# Designing a minibinder against ribosome-binding factor A

The target is bacterial ribosome-binding factor A: MKRHRIERHETLIHRVINEYLIREGKSFLKKEFVTIMGIKLSPDLSIALIYISALDNSKSEFVEKAMHDRKKDIKNFISRSIGKKIRKIPDIKFIIDSTEHEASRINKILSDLNTSSKK

The starting minibinder is: SDMDEAYAIGRRLMRILREARRYVQARTGDEALRQAILQQLRDFIAYSESFIRRAKDPDAKLFVTGQLLTGQMLLAFLQ

Every structure here is a model, and every verdict on binding is a prediction drawn from it rather than a measurement.

## Helix 3 and the end of helix 1

Consider L62D, Q67S and F77V in binder helix 3. L62 rests on target T11 and L12, Q67 grazes target H14, and F77 covers target K31, E32, F33 and L55. Predicted affinity is lowered, so the starting design remains the parent, the design that variants are built on. D62 forms a salt bridge with target R15, while V77 reaches only target F33. Lost hydrophobic packing probably outweighs the new charge pair.

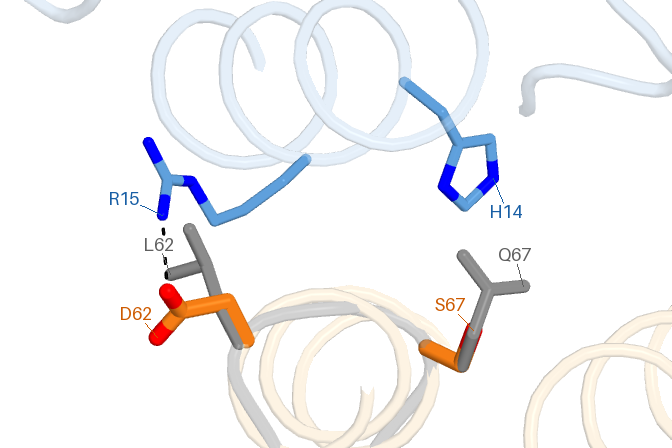
L62D and Q67S near target H14 and R15, with the old binder laid onto the new pose, old side chains gray, new ones orange and target residues blue. Here and below, any dashes link polar atoms that lie close in one sampled model; the text goes by what most predictions agree on, which may be fewer bonds.

Next come Y7E, E19L and Q25E in helix 1. Y7 brushes target E7, binder E19 has no lasting contact, and Q25 lies against target N57. After these substitutions, the binder is predicted to hold on more tightly, and it becomes the parent. Binder E7 meets target L110, and E25 hydrogen-bonds to the backbone of target N57 despite the like charge of nearby D56. L19 stays off the target, while binder M3 picks up target L113 and N114. No single substitution can take the credit.

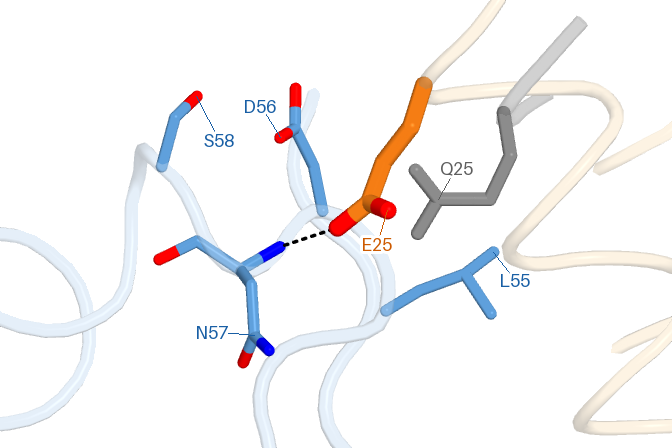
Q25E beside target L55, D56, N57 and S58.

V24Y enlarges a valine that sits against target loop residues L55 and D56. When it is modeled, the complex is strongly destabilized. The tyrosine touches the same residues, but binder M3 and E7 lose their target contacts. I suspect the ring is too bulky here and displaces helix 1.

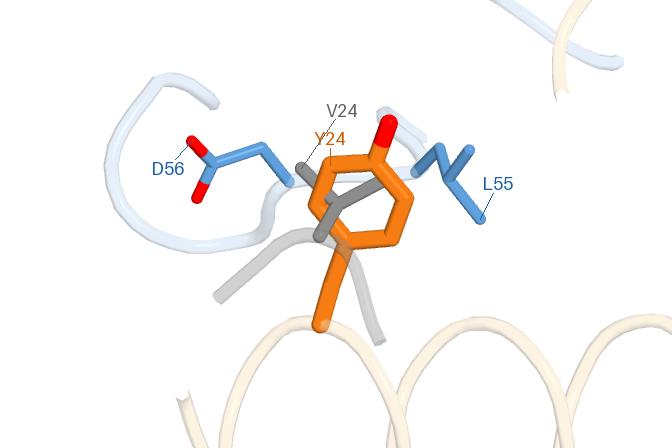
V24Y against target L55 and D56.

Another variant combines R21K, L62E and M73F. R21 hydrogen-bonds to target S53, T99 and the A54 and L55 backbone, and pairs with target E102. L62 touches target T11 and L12, and M73 nestles among target N18, L21, I22 and F33. The binder bearing these changes is expected to stick worse than the parent. E62 adds a salt bridge to target R15, but K21 gives up target T99 and E102, and F73 gives up target N18. Any of the three could be responsible.

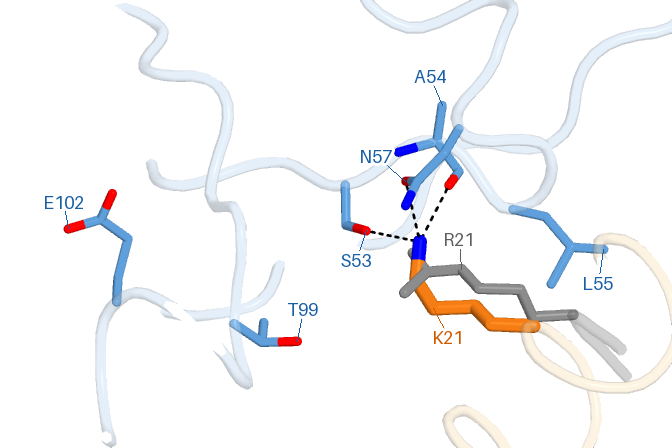
R21K with target S53, A54, L55, N57, T99 and E102.

## Along helix 3

M3Q, L62K and F63L alter three hydrophobic contacts: M3 with target L113 and N114, L62 with target T11 and L12, and F63 with target I109, L110 and L113. The way I see it, this is a large loss for predicted binding. Q3 and L63 make no lasting contact, and K62 lies against target R15. Like-charge repulsion there may compound the lost packing.

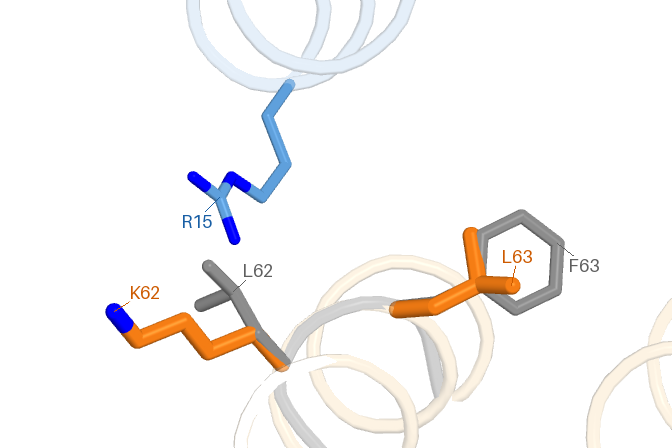
L62K and F63L with target R15, the old binder laid onto the new pose.

Consider L69G, which removes a side chain lying on target N18 and I22. Relative to the parent, computed affinity is sharply lowered. The glycine has no steady partner, and binder L62 slips off target L12. This substitution comes alone, so the leucine matters, probably both for covering the target and for keeping helix 3 rigid.

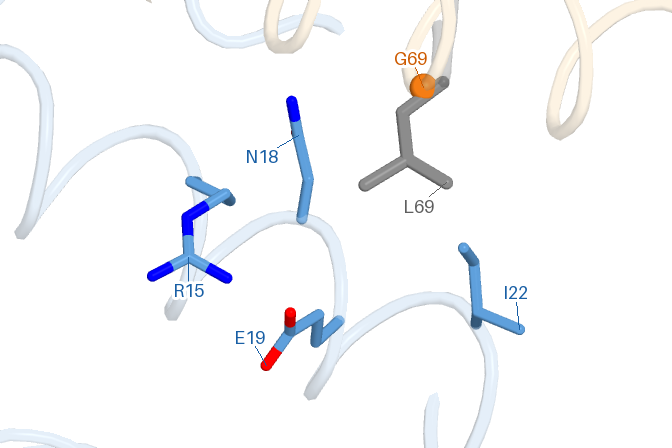
L69G opposite target R15, N18, E19 and I22.

G71A adds a methyl group at a position with no lasting target contact. After it, the modeled binder holds on more loosely than the parent. The alanine makes no contact either, so the contacts leave this result unexplained.

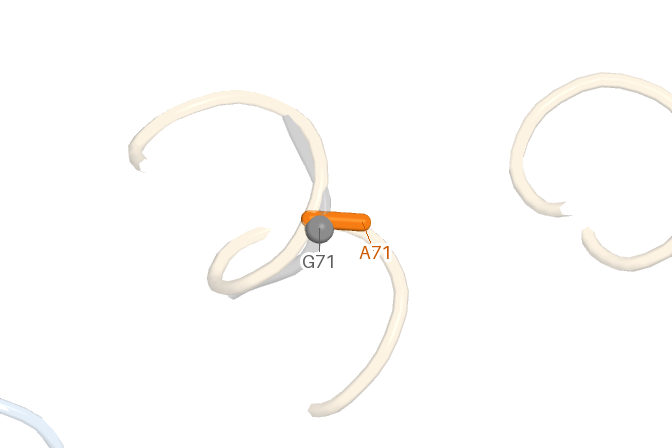
G71A, with no target residue close enough to draw.

E7D, L62R and F63Y change the residues touching target L110, target T11 and L12, and target I109, L110 and L113, respectively. In the model, the complex is greatly destabilized. The binder cannot be placed reliably, so its new contacts are unknown. Repulsion between binder R62 and target R15 would fit the lysine variant, but that is a guess.

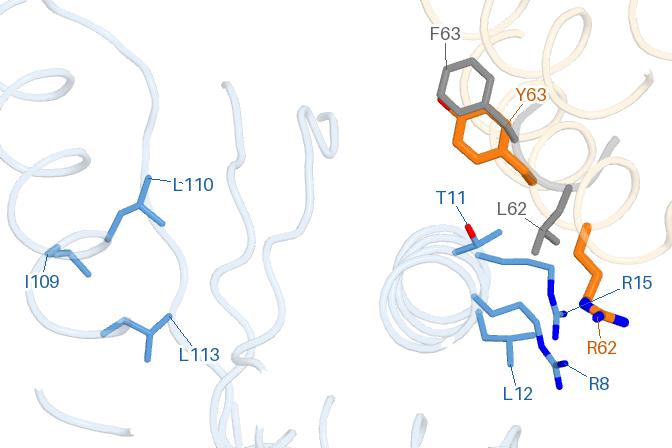
L62R and F63Y with target R8, T11, L12, R15, I109, L110 and L113.

Now take R21Y, F63E and M73A. R21 makes polar contacts around target S53, F63 leans on target I109, L110 and L113, and M73 on target N18, L21, I22 and F33. This variant is predicted to stick worse than the parent. The binder shifts: Y21 keeps a hydrogen bond to target S53, E63 merely skims target T11, and A73 retains only target I22 and F33. Reduced hydrophobic coverage is a plausible cause.

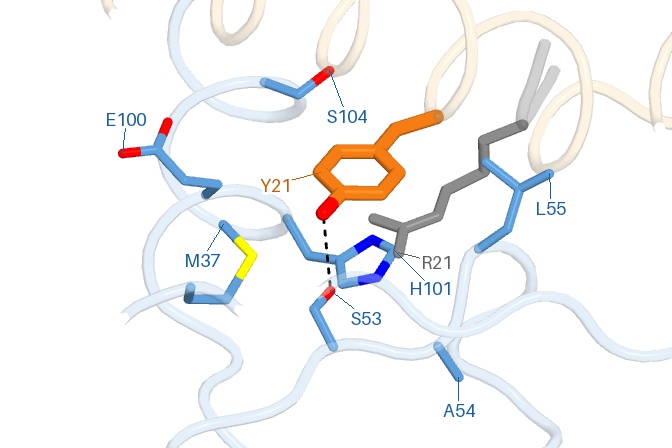
R21Y among target M37, S53, L55, E100 and H101.

G66V replaces a glycine that only just reaches target N18. I read the prediction as a large gain for binding, and this variant becomes the parent. V66 settles against target H14 and R15, and its backbone hydrogen-bonds to target N18. The valine likely fills a gap between the two helices. Binder M3 and E7 let go of target L113 and L110, which suggests those contacts are dispensable.

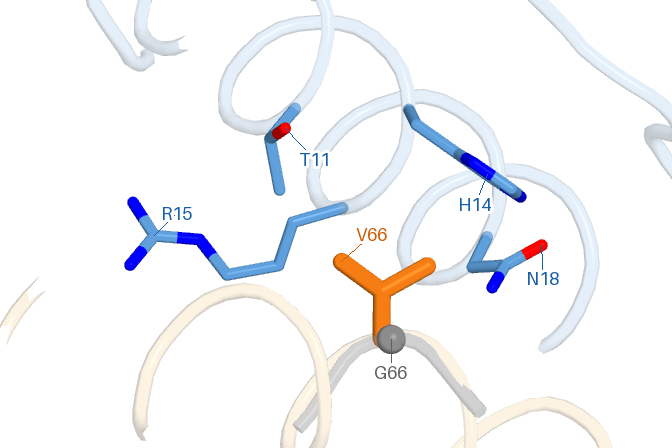
G66V facing target T11, H14, R15 and N18.

## Around target F33 and M37, and binder helix 2

A20Y, E25Q and M73W come together. A20 grazes target L55, E25 bonds to the target N57 backbone, and M73 occupies the patch of target N18, L21, I22 and F33. When they are modeled, the complex is heavily destabilized. Y20 rests on target L55 and W73 extends to target G25, K26 and L29, but binder V24 loses target L55 and D56. The large rings may prop the binder away from that loop even as they add contacts of their own.

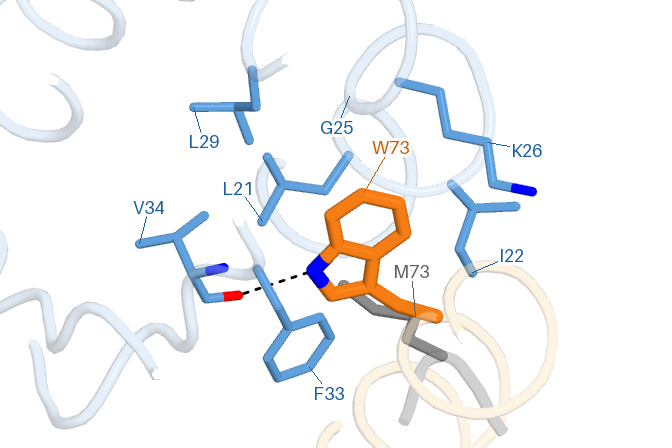
M73W among target L21, I22, G25, K26, L29, F33 and V34.

For G10R, M14F and F63Y, the starting point is a G10 without steady contacts, M14 on target M37, and F63 skimming target T11. After the substitutions, the binder is expected to hold on about as tightly as the parent, which is kept. R10 hydrogen-bonds to target N107, F14 adds target A103 and N107, and Y63 remains marginal. Extra contact in this region seems to buy little.

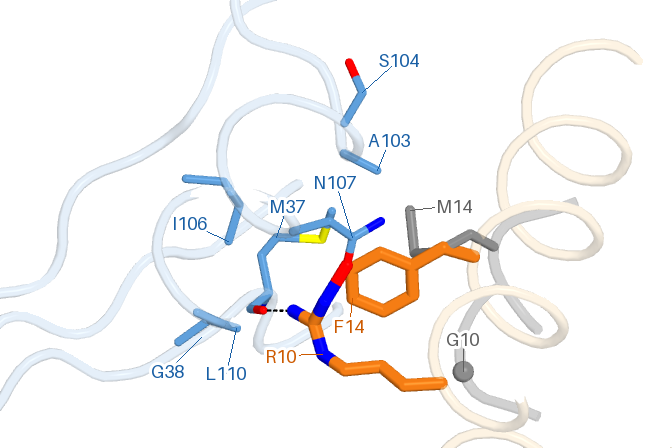
M14F and G10R near target M37, A103 and N107.

L33A trims a helix 2 residue that does not engage the target. The modeled complex is essentially unaffected, and the parent stays. The alanine is also out of contact, which probably explains the indifference.

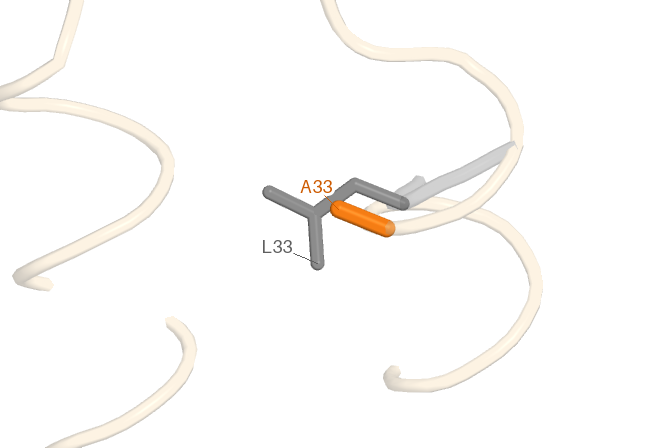
L33A, with no target residue within drawing range.

R21N, M73F and L74Y replace an arginine bonded to target S53 and the A54 backbone, the methionine on target N18, L21, I22 and F33, and a leucine on target F33. The binder bearing them is predicted to stick far worse than the parent. No trustworthy arrangement of the complex emerges. Adjacent aromatic rings might crowd target F33, though there are no contacts to check this against.

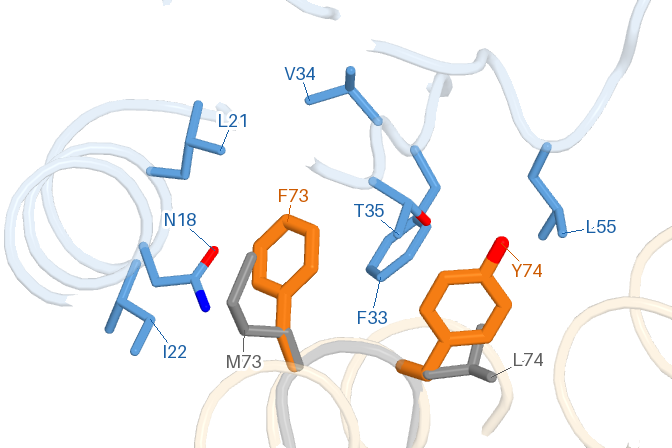
M73F and L74Y laid onto the parent's pose, with target N18, L21, I22, F33 and L55.

## The target's L55 loop and the binder's periphery

With E7Q, A20I and R27V, binder E7 by now has no lasting partner, A20 brushes target L55, and R27 forms a salt bridge with target D56 and a hydrogen bond to target S58. To my eye, this is a loss for predicted binding. I20 presses on target L55, Q7 and V27 are out of contact, and binder R21 and E25 lose their bonds to the target backbone. Either crowding at position 20 or the missing arginine could account for it.

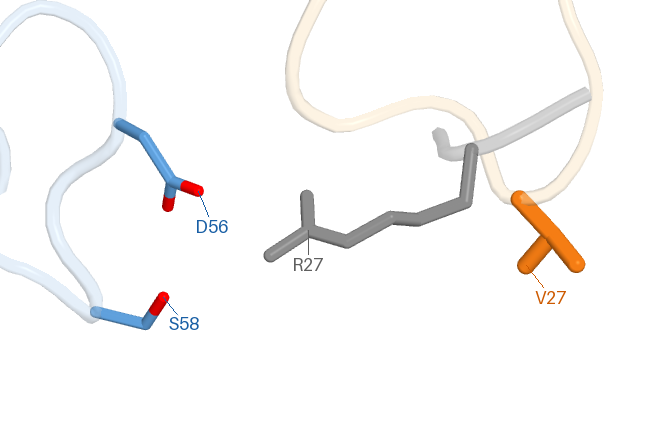
R27V near target D56 and S58.

Consider E7Q again, this time with R21V and R27I. Binder E7 is unengaged, R21 bonds to target S53 and A54, and R27 to target D56 and S58. Predicted affinity is neither appreciably raised nor lowered, and the parent is retained. V21 only grazes target L55, while Q7 and I27 have no steady contacts. Both arginines therefore look replaceable, which makes A20I the likelier culprit in the previous variant.

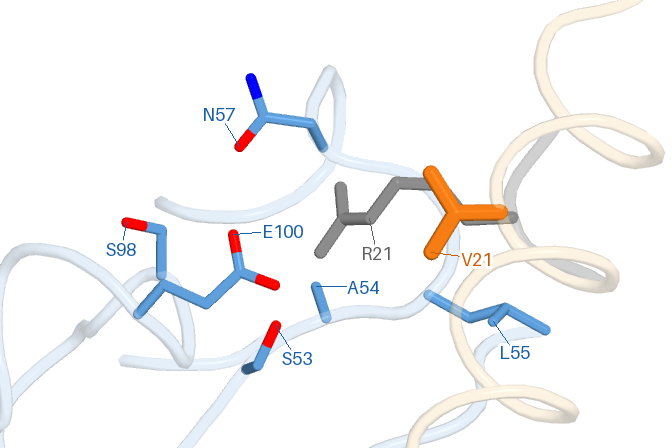
R21V with target S53, A54, L55, N57, S98 and E100.

Q40L changes a helix 2 glutamine that is not part of the interface. Afterward, the modeled binder holds on about as tightly as the parent, and the substitution is not kept. The leucine does not engage the target either, presumably the reason so little changes.

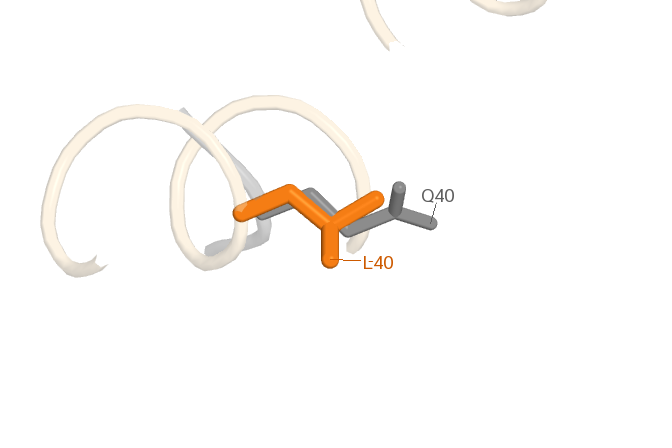
Q40L, with no target residue near enough to show.

## What this target wants

The best design carries Y7E, E19L, Q25E and G66V. It is predicted to bind far better than the start, and its interface is modeled with confidence.

Its sequence is: SDMDEAEAIGRRLMRILRLARRYVEARTGDEALRQAILQQLRDFIAYSESFIRRAKDPDAKLFVTVQLLTGQMLLAFLQ

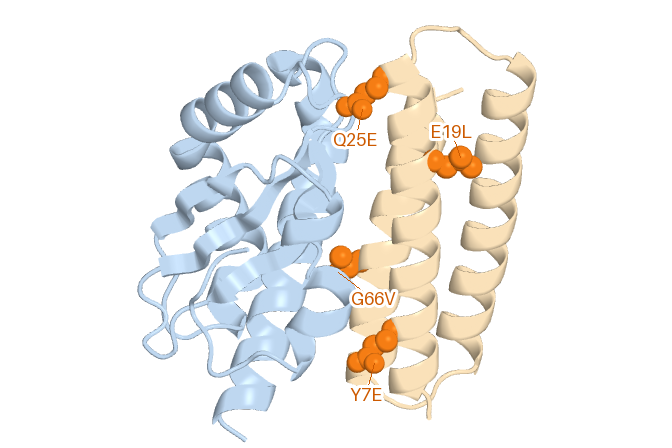
The final complex, with the target pale blue, the binder pale orange and the side chains that differ from the start as orange spheres.

The predictions favor a hydrophobic face on binder helix 3, laid along the target helix from T11 to I22 and on to target F33. The clearest evidence supports valine over glycine at binder position 66, leucine over glycine at 69 and, on helix 1, a compact valine at 24 against target L55 and D56. Binder L62, M73 and F77 also look worth keeping as nonpolar contacts, although they change only alongside other residues.

The predictions disfavor tyrosine at binder position 24 and, for unclear reasons, alanine at 71. More tentatively, they argue against a charge at 62, especially a positive one near target R15, against bulk at 20, and against swapping the flexible M73 for a ring or an alanine. The polar contacts of binder R21 and R27 appear negotiable, so the models favor getting the size of the nonpolar side chains to fit first.